# Stepwise edits of a nanobody against a YgiT-type zinc finger protein

The target was a YgiT-type zinc finger protein from Nocardioides, or possibly one domain of it.

Target sequence: MADVGEFPCVECGSSAVEVLRPHAVDRHGKLVVIRDVPMYECGSCGEVYLTPAVMKELDALVARLIAGGADEAIVHYQAA

Starting nanobody, numbered sequentially along the chain: EVQLVESGGGLVQAGGSLRLSCVASGIDLSLYLIAWYRQPPGNERDWVATIYLDRSNYADSVKGRFTVSRDNAKNTLYLQMNSLEPEDTATYYCWDGFNNIWGQGTLVTVSS

Backbone model:
Amino acid sequence: MADVGEFPCVECGSSAVEVLRPHAVDRHGKLVVIRDVPMYECGSCGEVYLTPAVMKELDALVARLIAGGADEAIVHYQAA
Amino acid sequence: EVQLVESGGGLVQAGGSLRLSCVASGIDLSLYLIAWYRQPPGNERDWVATIYLDRSNYADSVKGRFTVSRDNAKNTLYLQMNSLEPEDTATYYCWDGFNNIWGQGTLVTVSS
């Protein structure tokens, strides 16, 4: 059953489940690492999935850090 | 709110073809992991196919016979079913895997 925080992996058909993982962005020569990003990960093949809502928050966070002048940053994910 | 509505089910003879549709509202299907499931009479729901971005995968029982595709302009997912067998008889559902939202289902009956 695929109704509680998991779904069939599009690469291998095994279960992808909710996890927290780091996500790194290298943009305009600046490196931002965001920790504890909610995503799904296939336990069999390692394929990862980010929802559109999480992607939107990541883009906003990265944009703010770069606009603030950071060359490198390590931050934690925080949903609005 | 997110809603998925399936259509296109009906009665078809073995060896025939049928195309199911899943129309979404409240999300852009092109950004979500969407799957087709089916529930044969008196049985549990079985996974059929998944589509995410430009990738898709299928249960072994339907590989080579079923194809999932998406029309982004219509926010609609399709399941093309070819070489249908009586064992394909089921209610077919589309499912949004990120939001855990199911459609109401569309019945497919394959006669021998």

All structures and binding effects described here were computed, not measured.

## Step 1: F98P

Binder F98, in CDR3, packed against target F7, Y40, Y49, T51 and P52. Engineered into the starting design, F98P was predicted to loosen binding greatly. No reliable pose emerged, probably because proline removed a ring serving five target residues and also constrained the loop backbone.

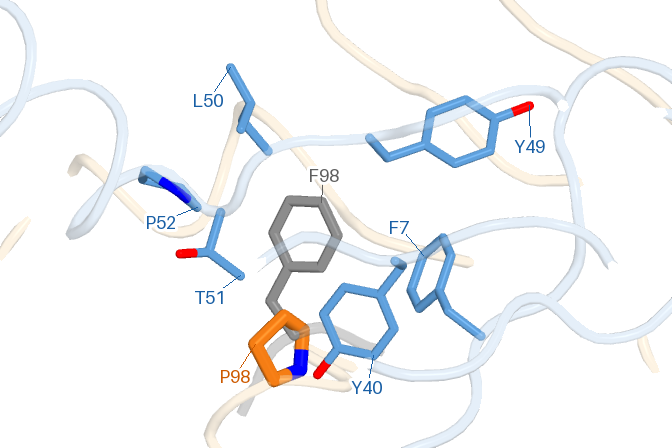
F98P is shown with target F7, Y40, Y49 and P52, with the old side chain in gray, the new one in orange and target residues in blue. Throughout, dashed lines are the polar contacts of just the one model drawn; the text counts only contacts that most of the models share.

## Step 2: F98Y

F98Y added a hydroxyl to the same ring, which lay against target F7, Y40 and Y49. With this edit introduced, modelled binding weakened. The complex could not be placed with confidence, suggesting that the site lacked room or a hydrogen-bonding partner for the hydroxyl.

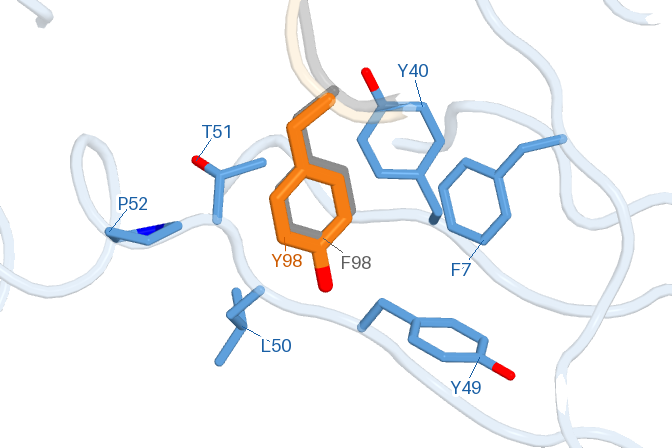
F98Y is shown with target F7, Y40, Y49 and P52.

## Step 3: G97Y

Binder G97, in CDR3, only grazed target F7. Bearing G97Y, the binder was predicted to bind less strongly. Its pose was uncertain, and a large ring may not have fitted where there had been no side chain.

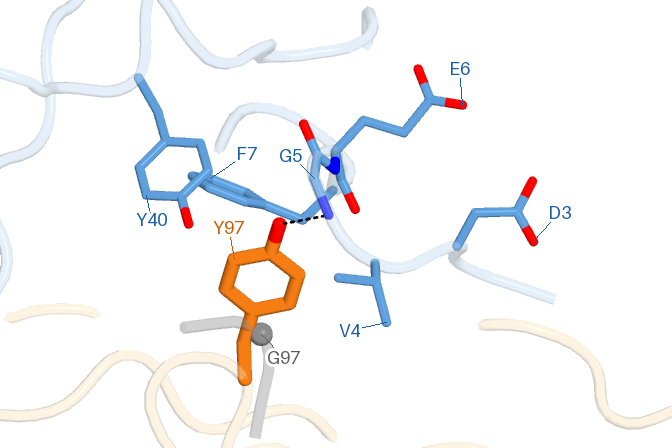
G97Y is shown with target E6, F7 and Y40.

## Step 4: L33M

Binder L33, in CDR1, rested on target F7 and Y49. Once L33M was in the sequence, computed affinity was lower. No dependable pose was found. Methionine is also hydrophobic, so its longer, unbranched shape was the likelier problem beside the two rings.

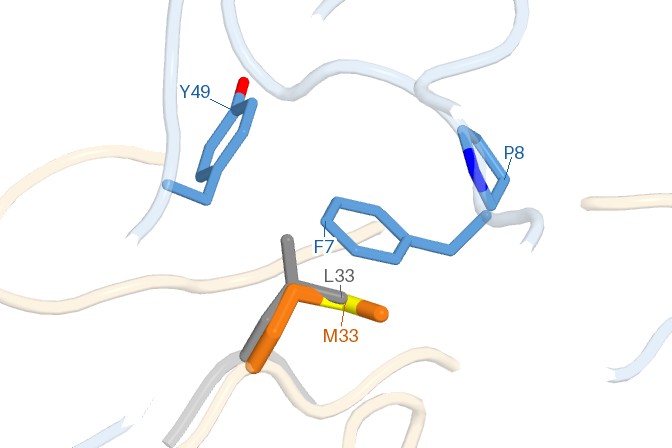
L33M is shown with target F7, P8 and Y49.

## Step 5: N57G

Binder N57, in CDR2, lay against target V10. The binder carrying N57G roughly matched the parent in predicted binding. Glycine only brushed V10, and binder Y52 and R55 also lost their packing on it, while binder F98 gained target L50. These changes may have offset each other. The edit was not kept.

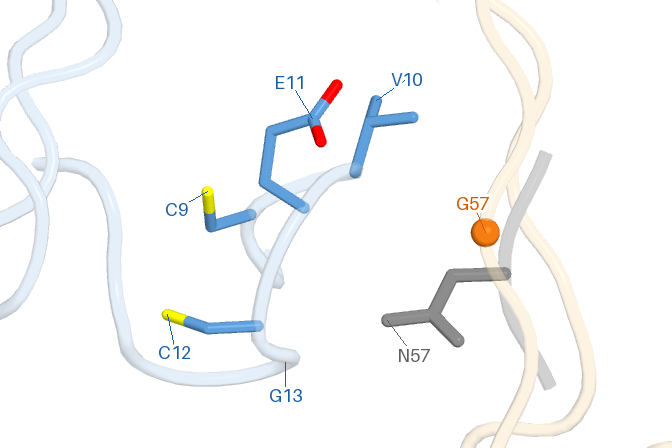
N57G is shown with target V10, E11 and C12.

## Step 6: L53Q

Binder L53, in CDR2, had no persistent contact with the target. With L53Q, predicted affinity improved, and this design became the parent. Glutamine made no lasting contact either, so the contacts did not explain the gain. A polar side chain may simply have suited a position outside the interface.

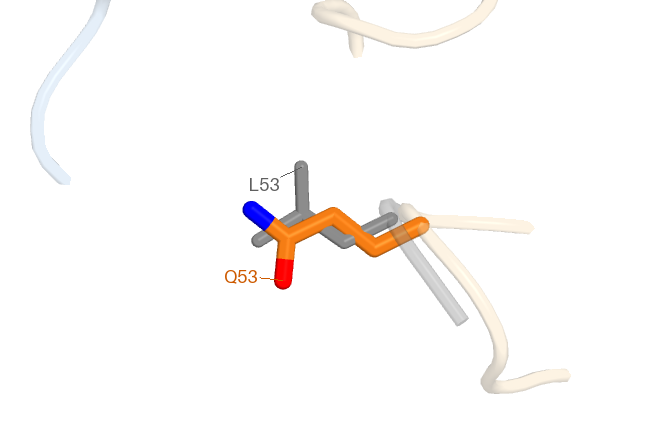
L53Q is shown, with no target residue near enough to be drawn.

## Step 7: Y32R

Binder Y32, in CDR1, packed against target P52. Built into the parent, Y32R loosened modelled binding sharply, and no reliable pose remained. Aromatic rings pack well on proline, and a flexible, charged side chain was probably a poor substitute.

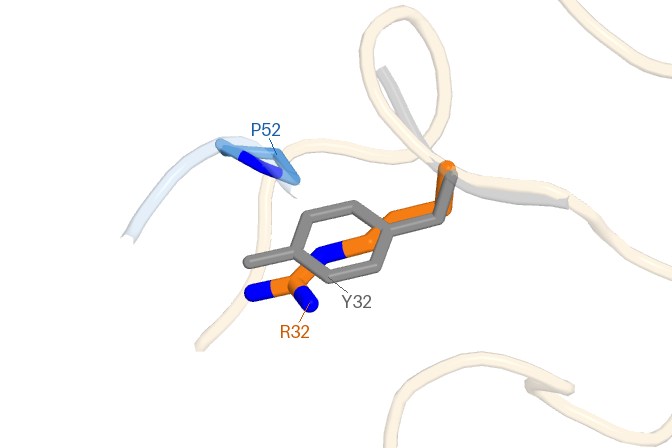
Y32R is shown with target P52.

## Step 8: L31W

Binder L31, in CDR1, made only glancing contact with target P52. When L31W was introduced, predicted binding stayed about the same. Tryptophan also just skimmed P52, so its extra surface apparently went unused. The parent kept leucine.

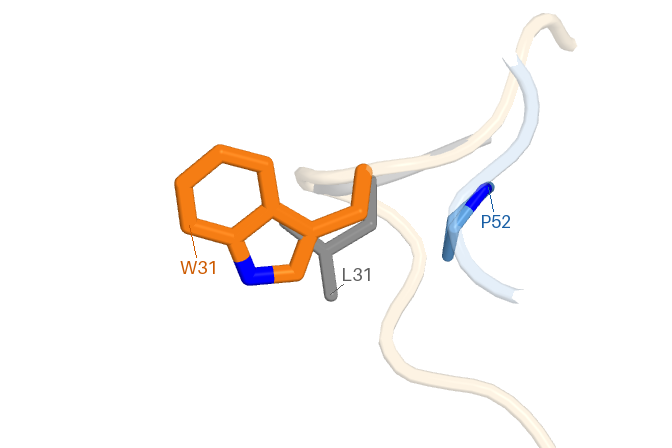
L31W is shown with target P52.

## Step 9: Y52L

Binder Y52, in CDR2, contacted target V10 and Y49. With Y52L, the binder was expected to bind with essentially unchanged strength. Leucine held on to Y49 but lost V10, suggesting that neither the ring nor this V10 contact was essential. The edit was not carried forward.

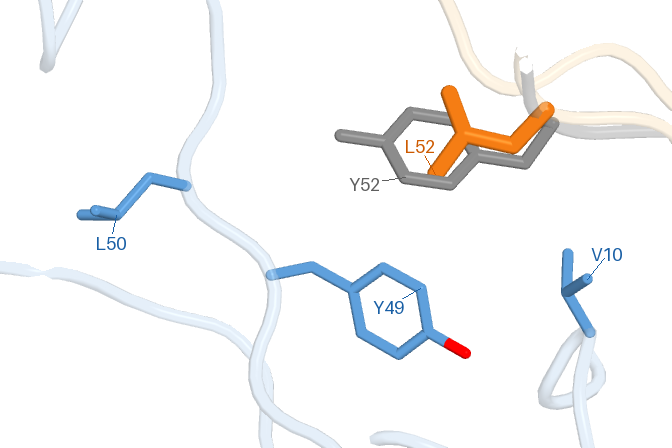
Y52L is shown with target V10, Y49 and L50.

## Step 10: F98N

F98N placed a small amide where the binder's ring had met target F7, Y40, Y49, T51 and P52. After this edit, computed affinity was far lower, and the pose was unresolved. Asparagine was likely too small and too polar for this largely aromatic surface.

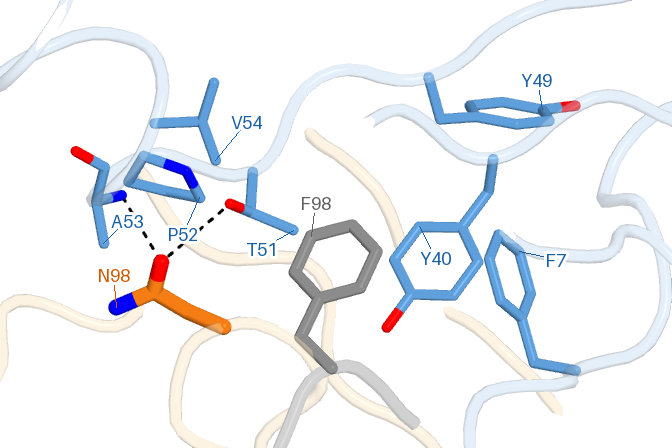
F98N is shown with target F7, Y40, Y49 and P52.

## Step 11: L33V

L33V shortened the binder side chain that sat on target F7 and Y49. This variant outperformed the parent in predicted binding and replaced it. Valine retained both contacts. In addition, binder L31 packed on target P52, binder T50 formed a hydrogen bond to the backbone of target P8, and binder F98 reached target L50. A compact hydrophobic residue may have let the surfaces settle closer, consistent with the loss for the longer methionine.

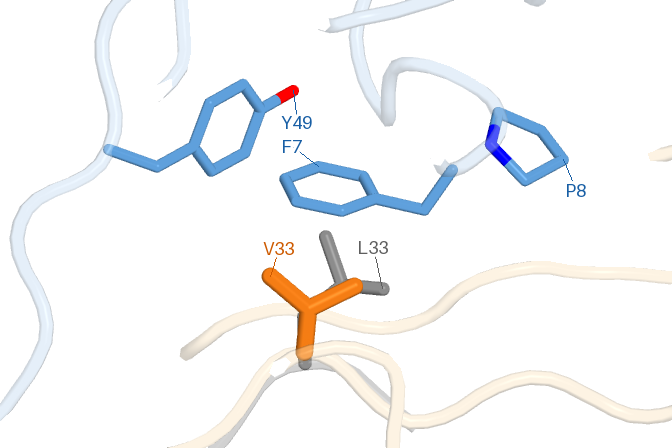
L33V is shown with target F7, P8 and Y49.

## Step 12: Y32S

Y32S removed the binder ring that lay on target P52. Modelled affinity worsened. Serine had no stable contact with the target and was presumably too short to reach the proline.

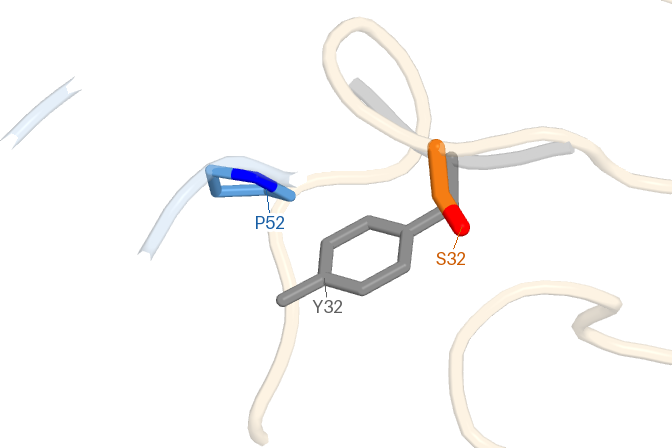
Y32S is shown with target P52.

## Step 13: Y32W

Y32W enlarged the binder ring that lay on target P52. Introduced into the parent, it was predicted to loosen binding. Tryptophan still packed on P52 and binder N100 gained target V4, but binder F98 lost target L50. The bulkier ring may have shifted the fit, so aromatic character alone did not appear sufficient.

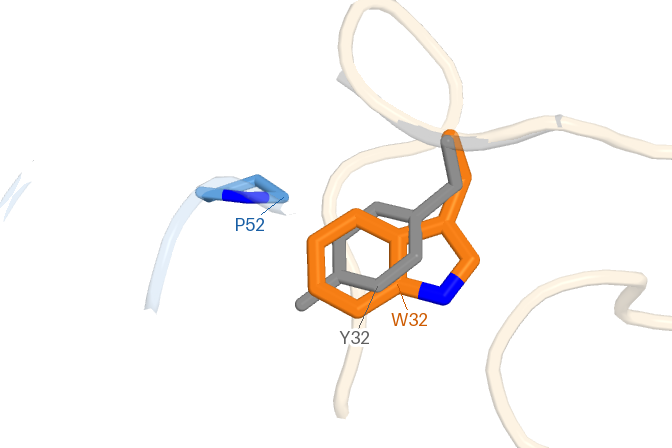
Y32W is shown with target P52.

## Step 14: W95A

Binder W95, in CDR3, packed against target A2 and F7. On introduction of W95A, computed binding remained about the same. Alanine made no steady contact, binder Y37 lost target A2, and binder F98 lost target L50. However, binder A35 packed on target P8, binder N57 hydrogen-bonded to the backbone of target E11, and the backbone of binder F98 hydrogen-bonded to target Y40. This rearrangement may have compensated for the missing ring. The parent retained tryptophan.

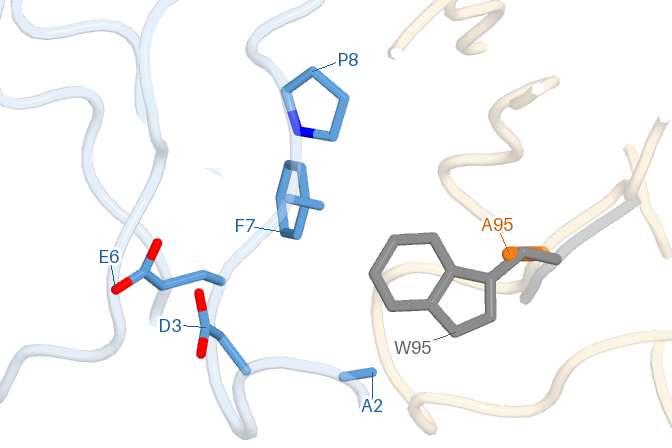
W95A is shown with target A2, F7 and P8.

## Step 15: G97N

In the current parent, binder G97 lightly touched target F7 and Y40. Bearing G97N, the binder was predicted to bind much less strongly. Asparagine packed on F7 and formed a hydrogen bond to the backbone of target E6, while binder L31 lost target P52. These contacts did not readily explain so large a drop. Crowding and the cost of burying an amide may both have contributed.

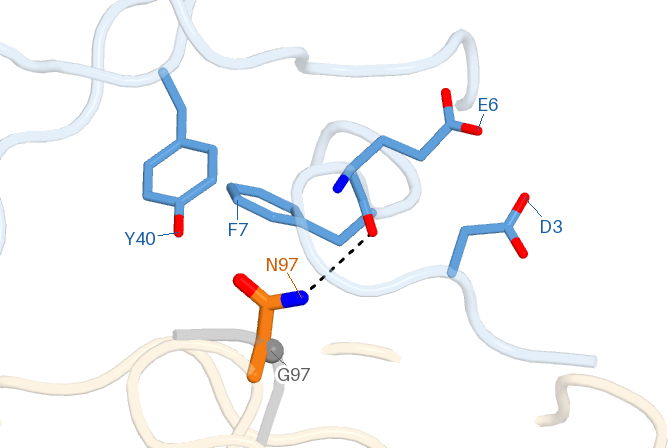
G97N is shown with target E6, F7 and Y40.

## Step 16: G97A

G97A added a methyl group where the binder's glycine had skimmed target F7 and Y40. With it in the sequence, predicted affinity was higher, and the design became the parent. Alanine packed on F7, and binder Y37 gained a hydrogen bond to the backbone of target A2. The methyl probably filled a small nonpolar gap that could not comfortably hold tyrosine or asparagine.

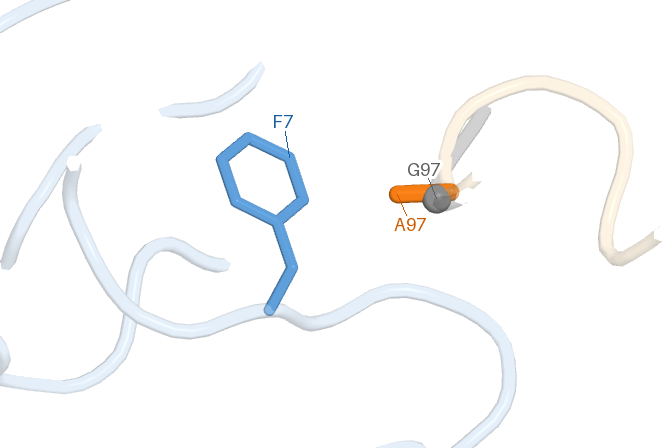
G97A is shown with target F7.

## Step 17: F98L

Binder F98 now contacted target F7, Y40, Y49, L50, T51 and P52. The binder carrying F98L fell far short of the parent in modelled binding. Leucine kept F7, Y40 and T51 but lost the other three. Hydrophobicity alone was apparently not enough, as spanning the site seemed to require the broad, flat ring.

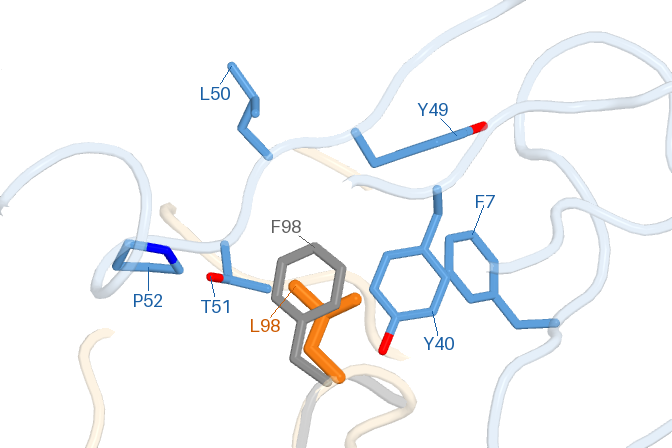
F98L is shown with target F7, Y40, Y49, L50, T51 and P52.

## Step 18: V33K

Binder V33 packed against target F7 and Y49. With V33K, predicted affinity worsened greatly, and no trustworthy pose was obtained. Lysine likely combined the excess length of methionine with a charge that was costly to bury against two aromatic rings.

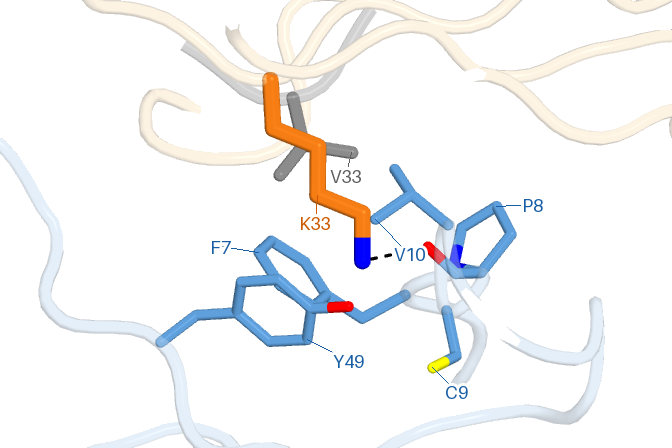
V33K is shown with target F7, P8 and Y49.

## Final design: L33V/L53Q/G97A

The best design carried L33V/L53Q/G97A. Its predicted binding was far better than that of the starting nanobody, and its modelled interface was moderately confident.

Final sequence: EVQLVESGGGLVQAGGSLRLSCVASGIDLSLYVIAWYRQPPGNERDWVATIYQDRSNYADSVKGRFTVSRDNAKNTLYLQMNSLEPEDTATYYCWDAFNNIWGQGTLVTVSS

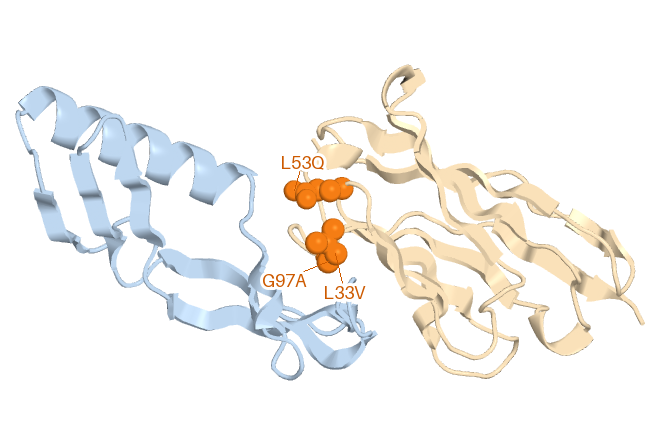
The final complex is shown with the target in pale blue, the binder in pale orange and the side chains of L33V/L53Q/G97A as orange spheres.

## What the predictions favored

The predictions favored close nonpolar packing on the target surface formed by F7, Y40 and Y49 through P52. Binder position 98 spanned this surface and needed phenylalanine, as proline, tyrosine, asparagine and leucine all fared worse. Beside target F7, small hydrophobic residues did best, with valine at binder 33 and alanine at binder 97. Over target P52, tyrosine at binder 32 was preferred to arginine, serine and tryptophan.

The periphery was more tolerant. Single edits at binder 31, 52, 57 and 95 changed predicted binding little, and glutamine was favored over leucine at binder 53 despite making no steady contact. Binder R55 formed salt bridges with target E11 and E47, while binder Y37, W47, T50 and W102 engaged the target's N-terminal stretch, but none of these positions was varied.

Overall, the models argued against long or charged side chains at binder 33, bulky or polar ones at 97, and replacing the rings at 32 and 98.